User: The target is the UPF0102 protein LEUCIP111803_00473.

Target sequence: MNRTASPDRAPDPHRIDSARRQGPGHNRALGARGEALAAEYLEGIGYHLLARNWRSGRAGELDLIARDGDEIVAIEVKTRSGLQAGHPLEAITLAKARRLRRLLLDWAHAHHERGAALRIDAIGILLRPDRAPDIHHLQGIS

Starting minibinder sequence: MSAVEEVVRRVVERLGSLGLRFTESDARTLRRMLEESGLEEVLESLRFIRRVKRREPRARVFVNGFPLPLRAIEAIIEILEEVLRSQ

This is the structural model for those sequences.
Amino acid sequence: MNRTASPDRAPDPHRIDSARRQGPGHNRALGARGEALAAEYLEGIGYHLLARNWRSGRAGELDLIARDGDEIVAIEVKTRSGLQAGHPLEAITLAKARRLRRLLLDWAHAHHERGAALRIDAIGILLRPDRAPDIHHLQGIS
Amino acid sequence: MSAVEEVVRRVVERLGSLGLRFTESDARTLRRMLEESGLEEVLESLRFIRRVKRREPRARVFVNGFPLPLRAIEAIIEILEEVLRSQ
């Protein structure tokens, strides 16, 4: 039974659910939160979002696509819950940046932006439960 | 004075002497990062960002919305290293 209103809400915060364990579902949820924060951040600094999670068939996916002035930008977002696995931006290599640029070219062709200047950004986010997010933005990595 | 307060004070002074913009809002952001994550974690993150800037000099870096040119990153790293060494 889904709760839309509950006069008898359980007071036990530890009973929220047993799905708090780490796993693929946790990583997907963490990534979705990170992408939402990145989108809010980008709009706050003047980007205009054009697409989210755009797939180029089997070639790959772009997390966020936005316009920044005269440039069309693909933004790769990496989210971690800590630095134990390294800085979130460590996952973004030169080879990855080149692949993202090829995907962005595909998007630009499919959306009538063939002549647009293209750019790749990266956003790394640290999300920890009891503190503000840390947002690291690398503008123009490619 | 706490290590966090010492770092922030020295960063404000050093960046000012270098003619680099570092607003009161930027200082509050740095203080929060240091209080929440500790000096060592912030240092580790900035060392990573310095490596990125060296490989991609044209990339601009923003940490929690404030821009950090390479000279600012290097100065903050130096200050963190000095304060950590003195503890």

All structures and binding changes discussed here are computational predictions rather than observations.

What does E56F do in the binder?

Model: E56F is predicted to stabilize the complex, and this variant becomes the reference. Position 56 lies in the loop after the binder's third helix, where glutamate only grazes target I141. Phenylalanine rests against target I92, T93, L94 and I141, a largely nonpolar patch that probably suits a ring better than a charge. Nearby, binder R55 gains hydrogen bonds to the target backbone at E90 and I92. Binder E41 also gains a salt bridge to target R131, while binder S37 loses its hydrogen bond to target R128.

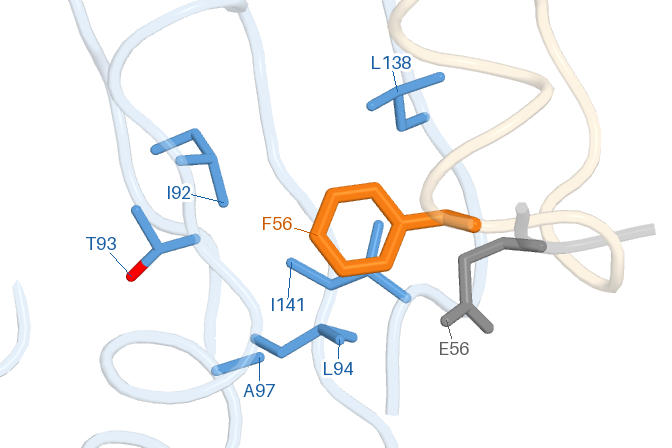
E56F, with the old side chain gray, the new one orange, and target residues including I92, L94 and I141 blue. The close-ups each come from a single predicted structure, whose polar contacts are dashed; the discussion ignores those that don't recur across predictions.

User: What about A59L together with N64D?

Model: The pair is strongly disfavored by the calculation. In the reference, binder loop residue A59 touches target I141, and binder N64, just past the strand, hydrogen-bonds to target D134 and the backbone of I135. The variant cannot be placed reliably, so its contacts are unknown. Aspartate might repel D134, or leucine might crowd its site, but neither can be singled out.

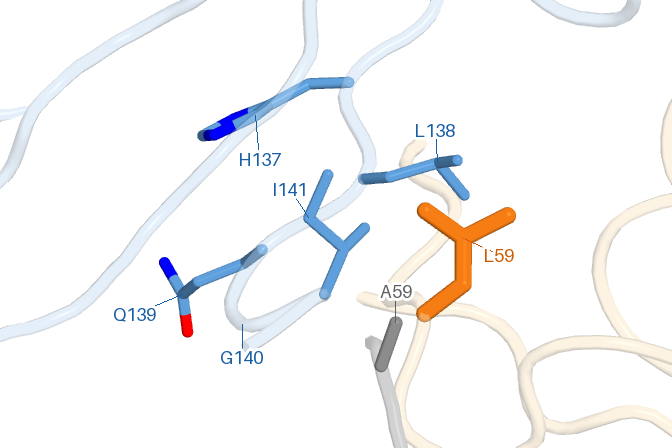
A59L near target H137 through I141, with the variant laid onto the reference pose.

User: And N64K alone?

Model: It is predicted to bind far worse. Lysine forms a salt bridge with target D134 and keeps the backbone pairing with I135, but asparagine's side-chain hydrogen bonds to both disappear. Binder R55 also loses its bond to the backbone of target E90. An opposite charge apparently cannot replace a short, well-placed amide.

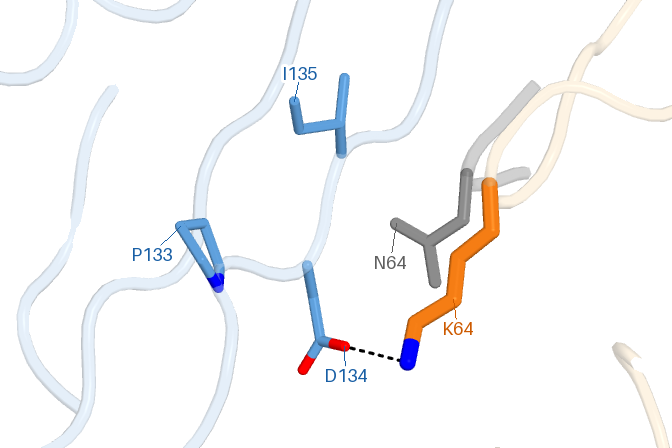
N64K beside target P133, D134 and I135.

User: How do E36R and V61R fare together?

Model: They are predicted to destabilize the complex greatly. In the binder's strand, V61 lies against target L138, whereas arginine contacts target Q139 instead. In the second helix, position 36 loses its faint contact with target R131 and A132. Other contacts shift too, and the salt bridge from binder E41 to target R128 breaks. Putting a charge in a nonpolar site is a plausible cause, though the two effects are not separated.

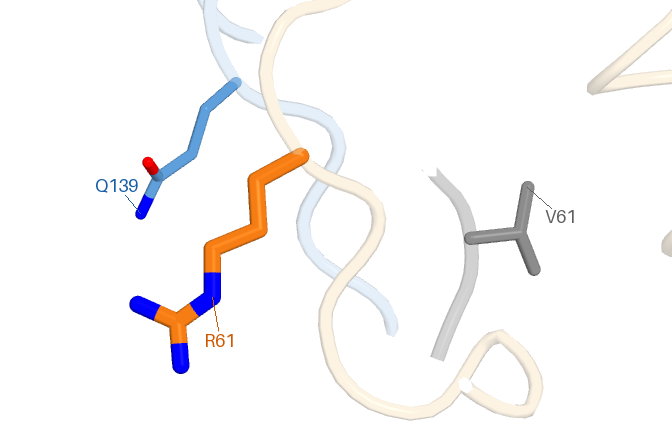
V61R beside target Q139, with the reference binder laid onto the new pose.

User: What happens with S45I?

Model: The calculation favors S45I, which joins E56F in the reference. Serine, in the binder's third helix, hardly reaches target H87 and H136. Isoleucine fits against target L83 and H136, and neighboring binder E44 now meets L83 too. The larger, nonpolar side chain probably fills space that serine leaves open.

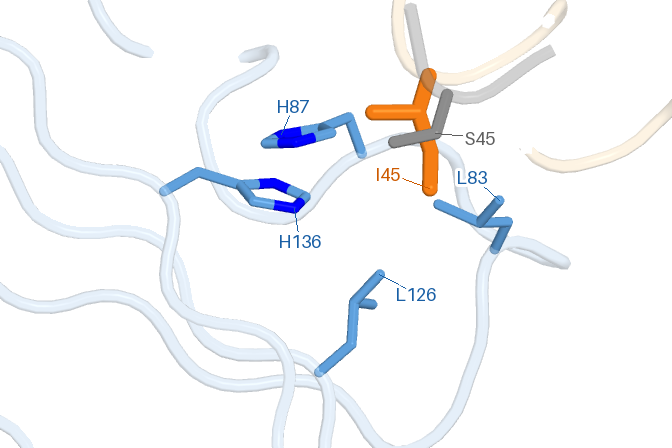
S45I among target L83, H87, L126 and H136.

User: What about S37M with F56V?

Model: This variant is predicted to bind much worse. Valine keeps target I141 but loses I92, T93 and L94. Methionine, in the binder's second helix, gives up the hydrogen bond that S37 makes to target R131 in the current reference. The links from binder E41 to target R131 and from binder R55 to target I92 also vanish. Both substitutions remove contacts, so both may contribute.

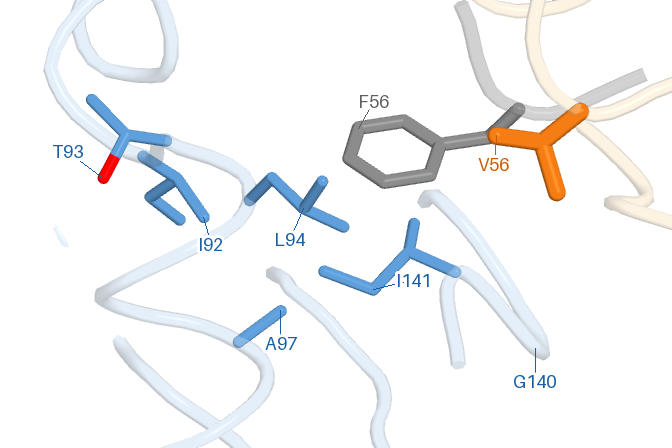
F56V with target residues including I92, T93, L94 and I141.

User: How does R32L compare?

Model: Predicted binding is essentially unchanged, so the reference keeps R32. At this position in the binder's second helix, neither arginine nor leucine makes lasting contact with the target, which probably explains why removing the charge matters so little.

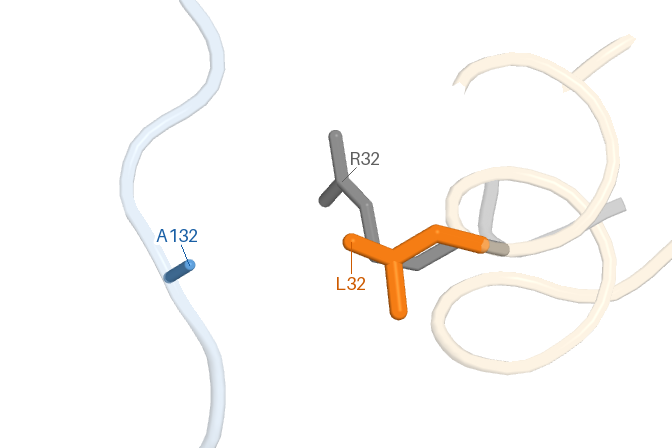
R32L shown with target A132.

User: And F56L combined with V63T?

Model: The combination is predicted to destabilize the complex. Leucine retains target L94 and I141 but no longer reaches I92 or T93. In the binder's strand, threonine keeps valine's contact with target H136 and adds a hydrogen bond to it. The cost could come from reduced coverage of the patch, from partly burying a hydroxyl group, or from both.

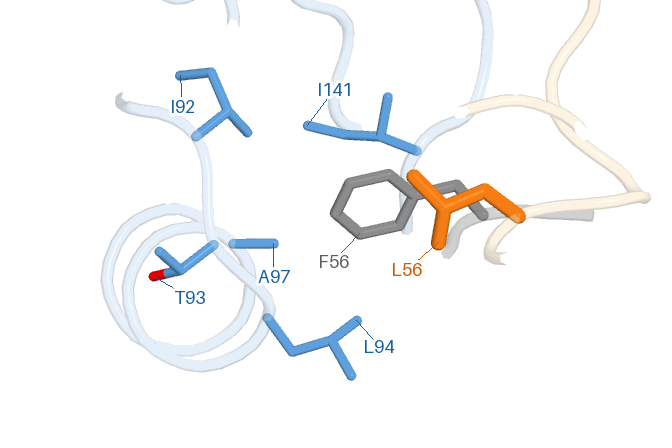
F56L beside target I92, T93, L94, A97 and I141.

User: What do R55I and V63Y do?

Model: Together they are disfavored by the calculation. Isoleucine, in the binder's third helix, touches target L94 but cannot supply arginine's hydrogen bond to the backbone of I92. Tyrosine keeps the contact with target H136 and also lies against D134, hydrogen-bonding to it. The lost backbone bond or the bulk of tyrosine may outweigh these additions.

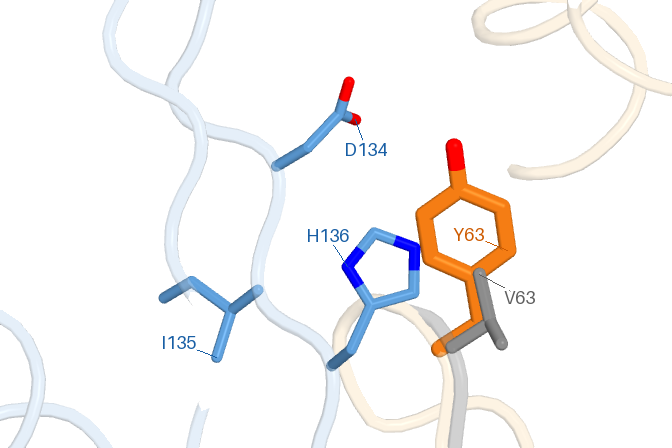
V63Y beside target D134, I135 and H136.

User: What about F48A with F66I?

Model: This variant is predicted to bind better, and both substitutions enter the reference. In the binder's third helix, F48 contacts target H87, L89 and E90, while alanine keeps H87 and E90. Binder loop position 66 has no persistent target contact before or after. Binder I45, V52 and R55 gain contacts with target L126, E90 and L94, respectively, although binder F56 loses target T93. Removing the ring at 48 may let the helix settle closer, but neither substitution is tested alone.

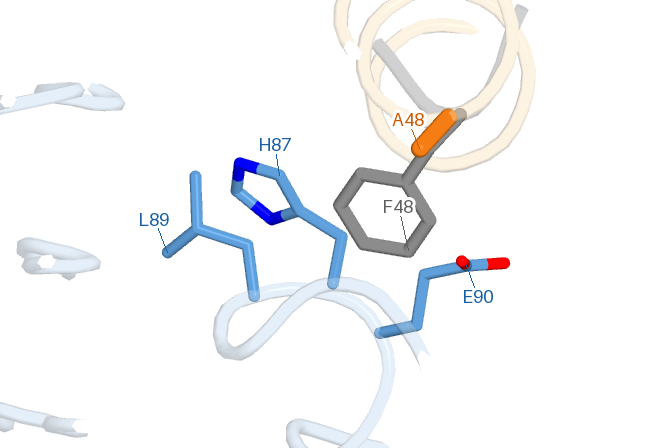
F48A beside target H87, L89 and E90.

User: What is the effect of R60A?

Model: The calculation is indifferent to it, and R60 stays. This binder strand residue hydrogen-bonds to target Q139 backbone to backbone. Alanine makes the same bond, suggesting that the arginine side chain contributes little.

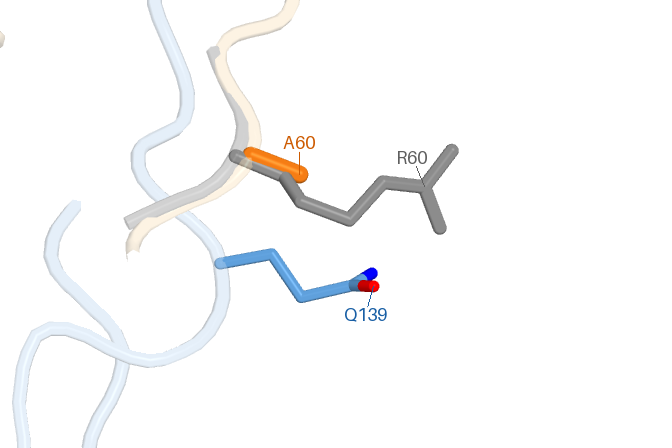
R60A beside target Q139, with the reference binder laid onto the new pose.

User: And S37D with R60K?

Model: The variant is predicted to bind about as well as the reference, which stays in place. Aspartate replaces serine's hydrogen bond to target R131 with salt bridges to R128 and R131, but it also approaches the negative charge of target D134. That repulsion may offset the attraction. Lysine at 60 preserves the backbone bond to target Q139.

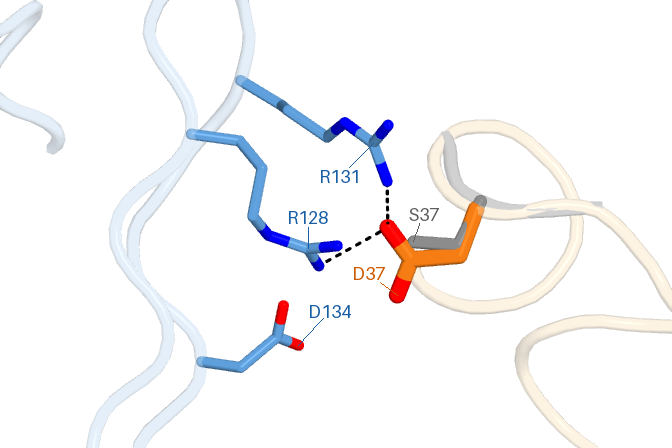
S37D among target R128, R131 and D134, with the reference binder laid onto the new pose.

User: How do E41T and A59I fare?

Model: They leave the predicted stability of the complex about level and are not carried forward. Threonine, in the binder's third helix, loses glutamate's salt bridges to target R128 and R131 and most of its contact with L83. Isoleucine at 59 reaches target L138 and Q139 as well as I141, while binder V52 loses L138. A gain may cancel a loss, or both substitutions may matter little.

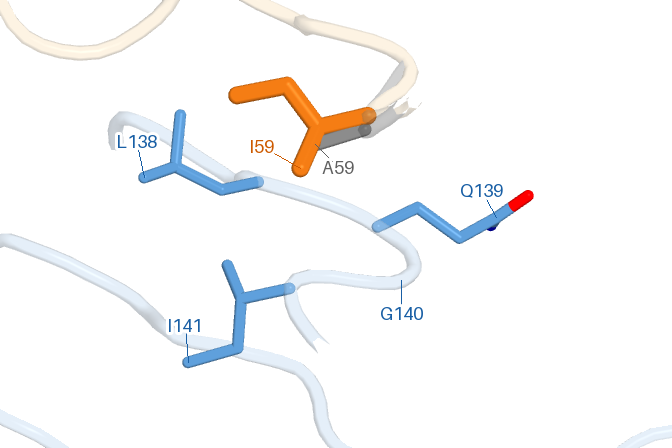
A59I beside target L138, Q139, G140 and I141.

User: What about V63I?

Model: It is neither favored nor disfavored by the calculation, so V63 remains. Both side chains rest on target H136, although binder I49 loses its own contact with that histidine. The extra carbon seems to offer no net advantage.

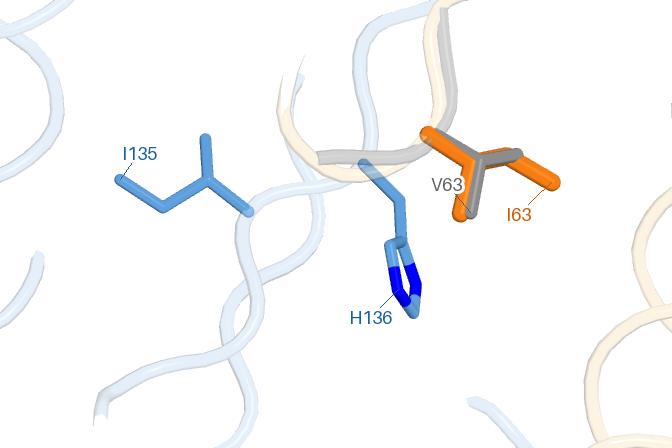
V63I beside target I135 and H136.

User: What happens when F56L is paired with R60L?

Model: Predicted binding stays about the same, and the reference is retained. Leucine at 56 again holds target L94 and I141 while losing I92. Leucine at 60 keeps the backbone bond to target Q139 and also leans against that residue, which might compensate. Alternatively, leucine may be adequate at 56, with V63T behind the earlier decline. The reference has changed between the two variants, so the question stays open.

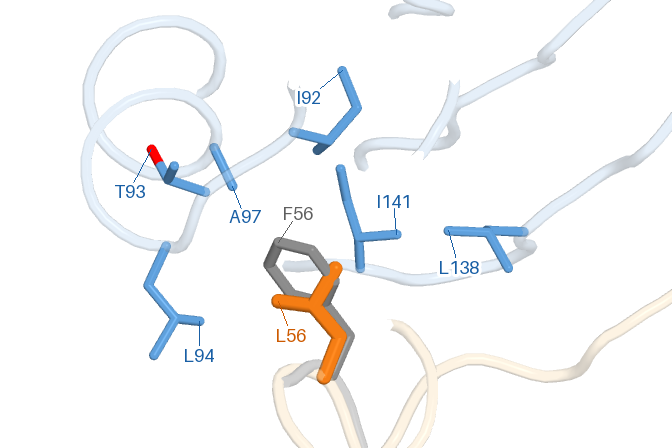
F56L with target residues including I92, L94, L138 and I141.

User: And A59S?

Model: The calculation finds no appreciable difference, and the reference keeps alanine. Serine touches target L138 in place of I141. This binder loop position appears to tolerate a small polar side chain.

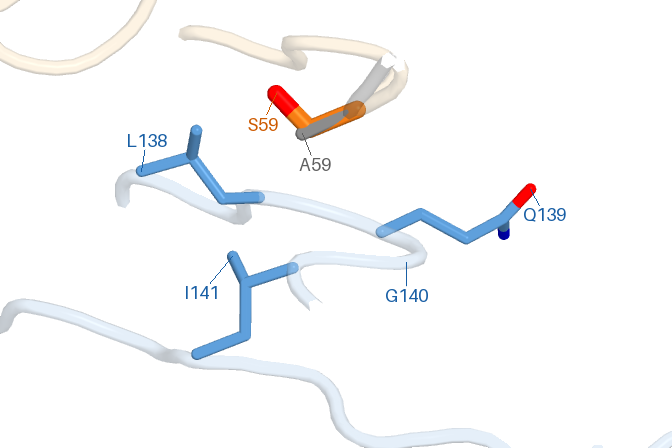
A59S near target L138, Q139, G140 and I141.

User: What does E36S do?

Model: It is predicted to be neutral for binding and is not adopted. Glutamate lies against target R131 without forming a salt bridge, and serine only brushes it. That contact seems to add little.

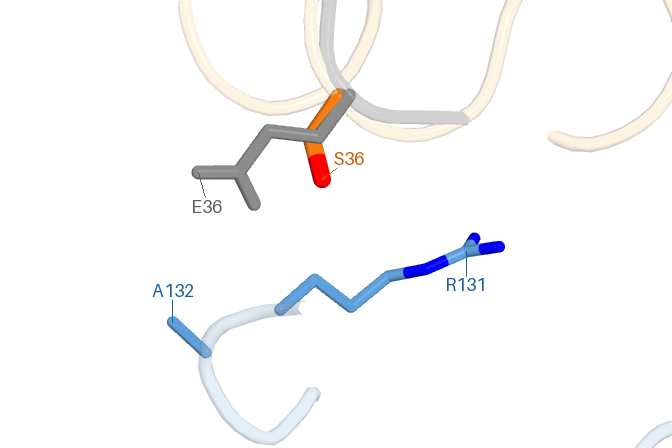
E36S beside target R131 and A132.

User: How does F62W compare?

Model: The complex is predicted to be about equally stable, so F62 stays. Tryptophan preserves the binder strand's backbone bond and side-chain contact with target H137 but loses the contact with Q139, while binder A59 picks up target L138. The larger ring seems to redistribute contacts without benefit.

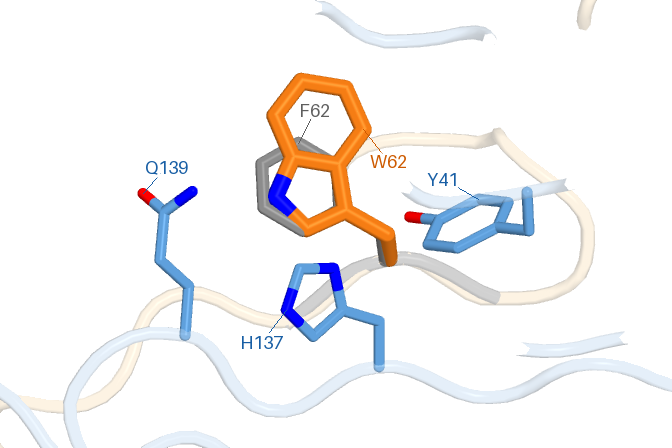
F62W among target Y41, H137 and Q139.

User: What about E44L?

Model: Predicted binding hardly moves, and the reference is unchanged. Glutamate, in the binder's third helix, touches target L83, whereas leucine finds no lasting partner. Binder E36 also loses contact with target R131. A nonpolar side chain presumably offers little unless it sits against the target.

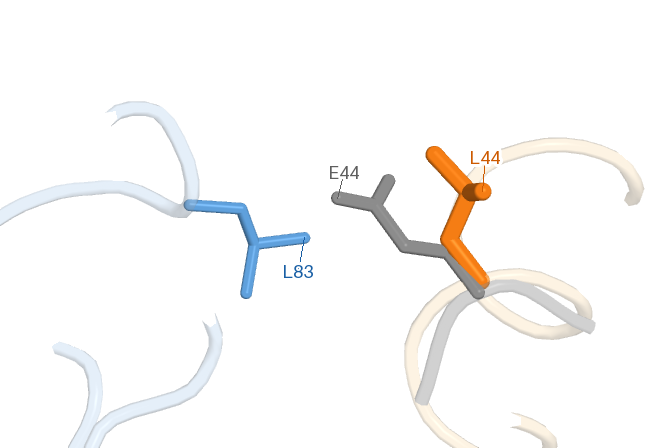
E44L shown with target L83.

User: Which design comes out best overall?

Model: The design carrying S45I, F48A, E56F and F66I comes out best. It is predicted to bind far better than the start, and its interface is modelled with confidence.

Final sequence: MSAVEEVVRRVVERLGSLGLRFTESDARTLRRMLEESGLEEVLEILRAIRRVKRRFPRARVFVNGIPLPLRAIEAIIEILEEVLRSQ

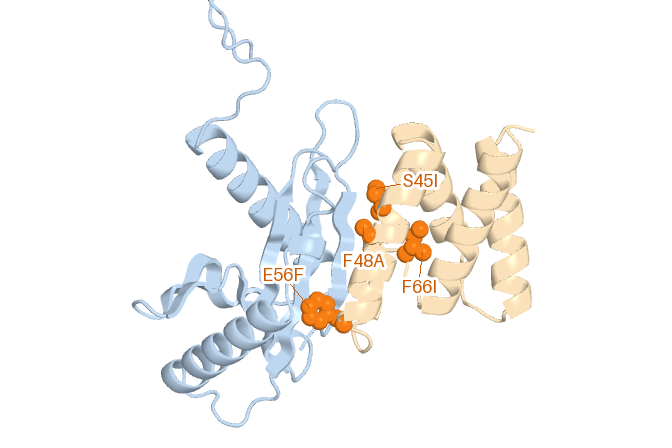
The whole final complex, with the target pale blue, the binder pale orange, and side chains that differ from the start as orange spheres.

User: What does this target want from a binder?

Model: The predictions favor nonpolar side chains at two binder sites, each supported by a single substitution: phenylalanine at 56, against target I92, L94 and I141, and isoleucine at 45, against target L83, L126 and H136. Alanine at binder 48 is favored too, though only tested alongside F66I.

The favored design also pairs its backbone at 60, 62 and 64 with target Q139, H137 and I135. Along this stretch it has valine at 61 against target L138, an aromatic ring at 62, valine or isoleucine at 63 against target H136, and asparagine at 64 bonding to target D134 and I135. From the third helix, binder R51 forms a salt bridge with target E90, and binder R55 hydrogen-bonds to the target backbone. Binder positions 32, 36, 44 and 60 tolerate the replacements tried.

The clearest thing to avoid is lysine at binder 64. The calculation also disfavors A59L with N64D, E36R with V61R, S37M with F56V, F56L with V63T, and R55I with V63Y, without showing which partner is responsible. Overall, the predictions favor covering the target's nonpolar patches and preserving the hydrogen bonds to its backbone over simply adding salt bridges or bulk.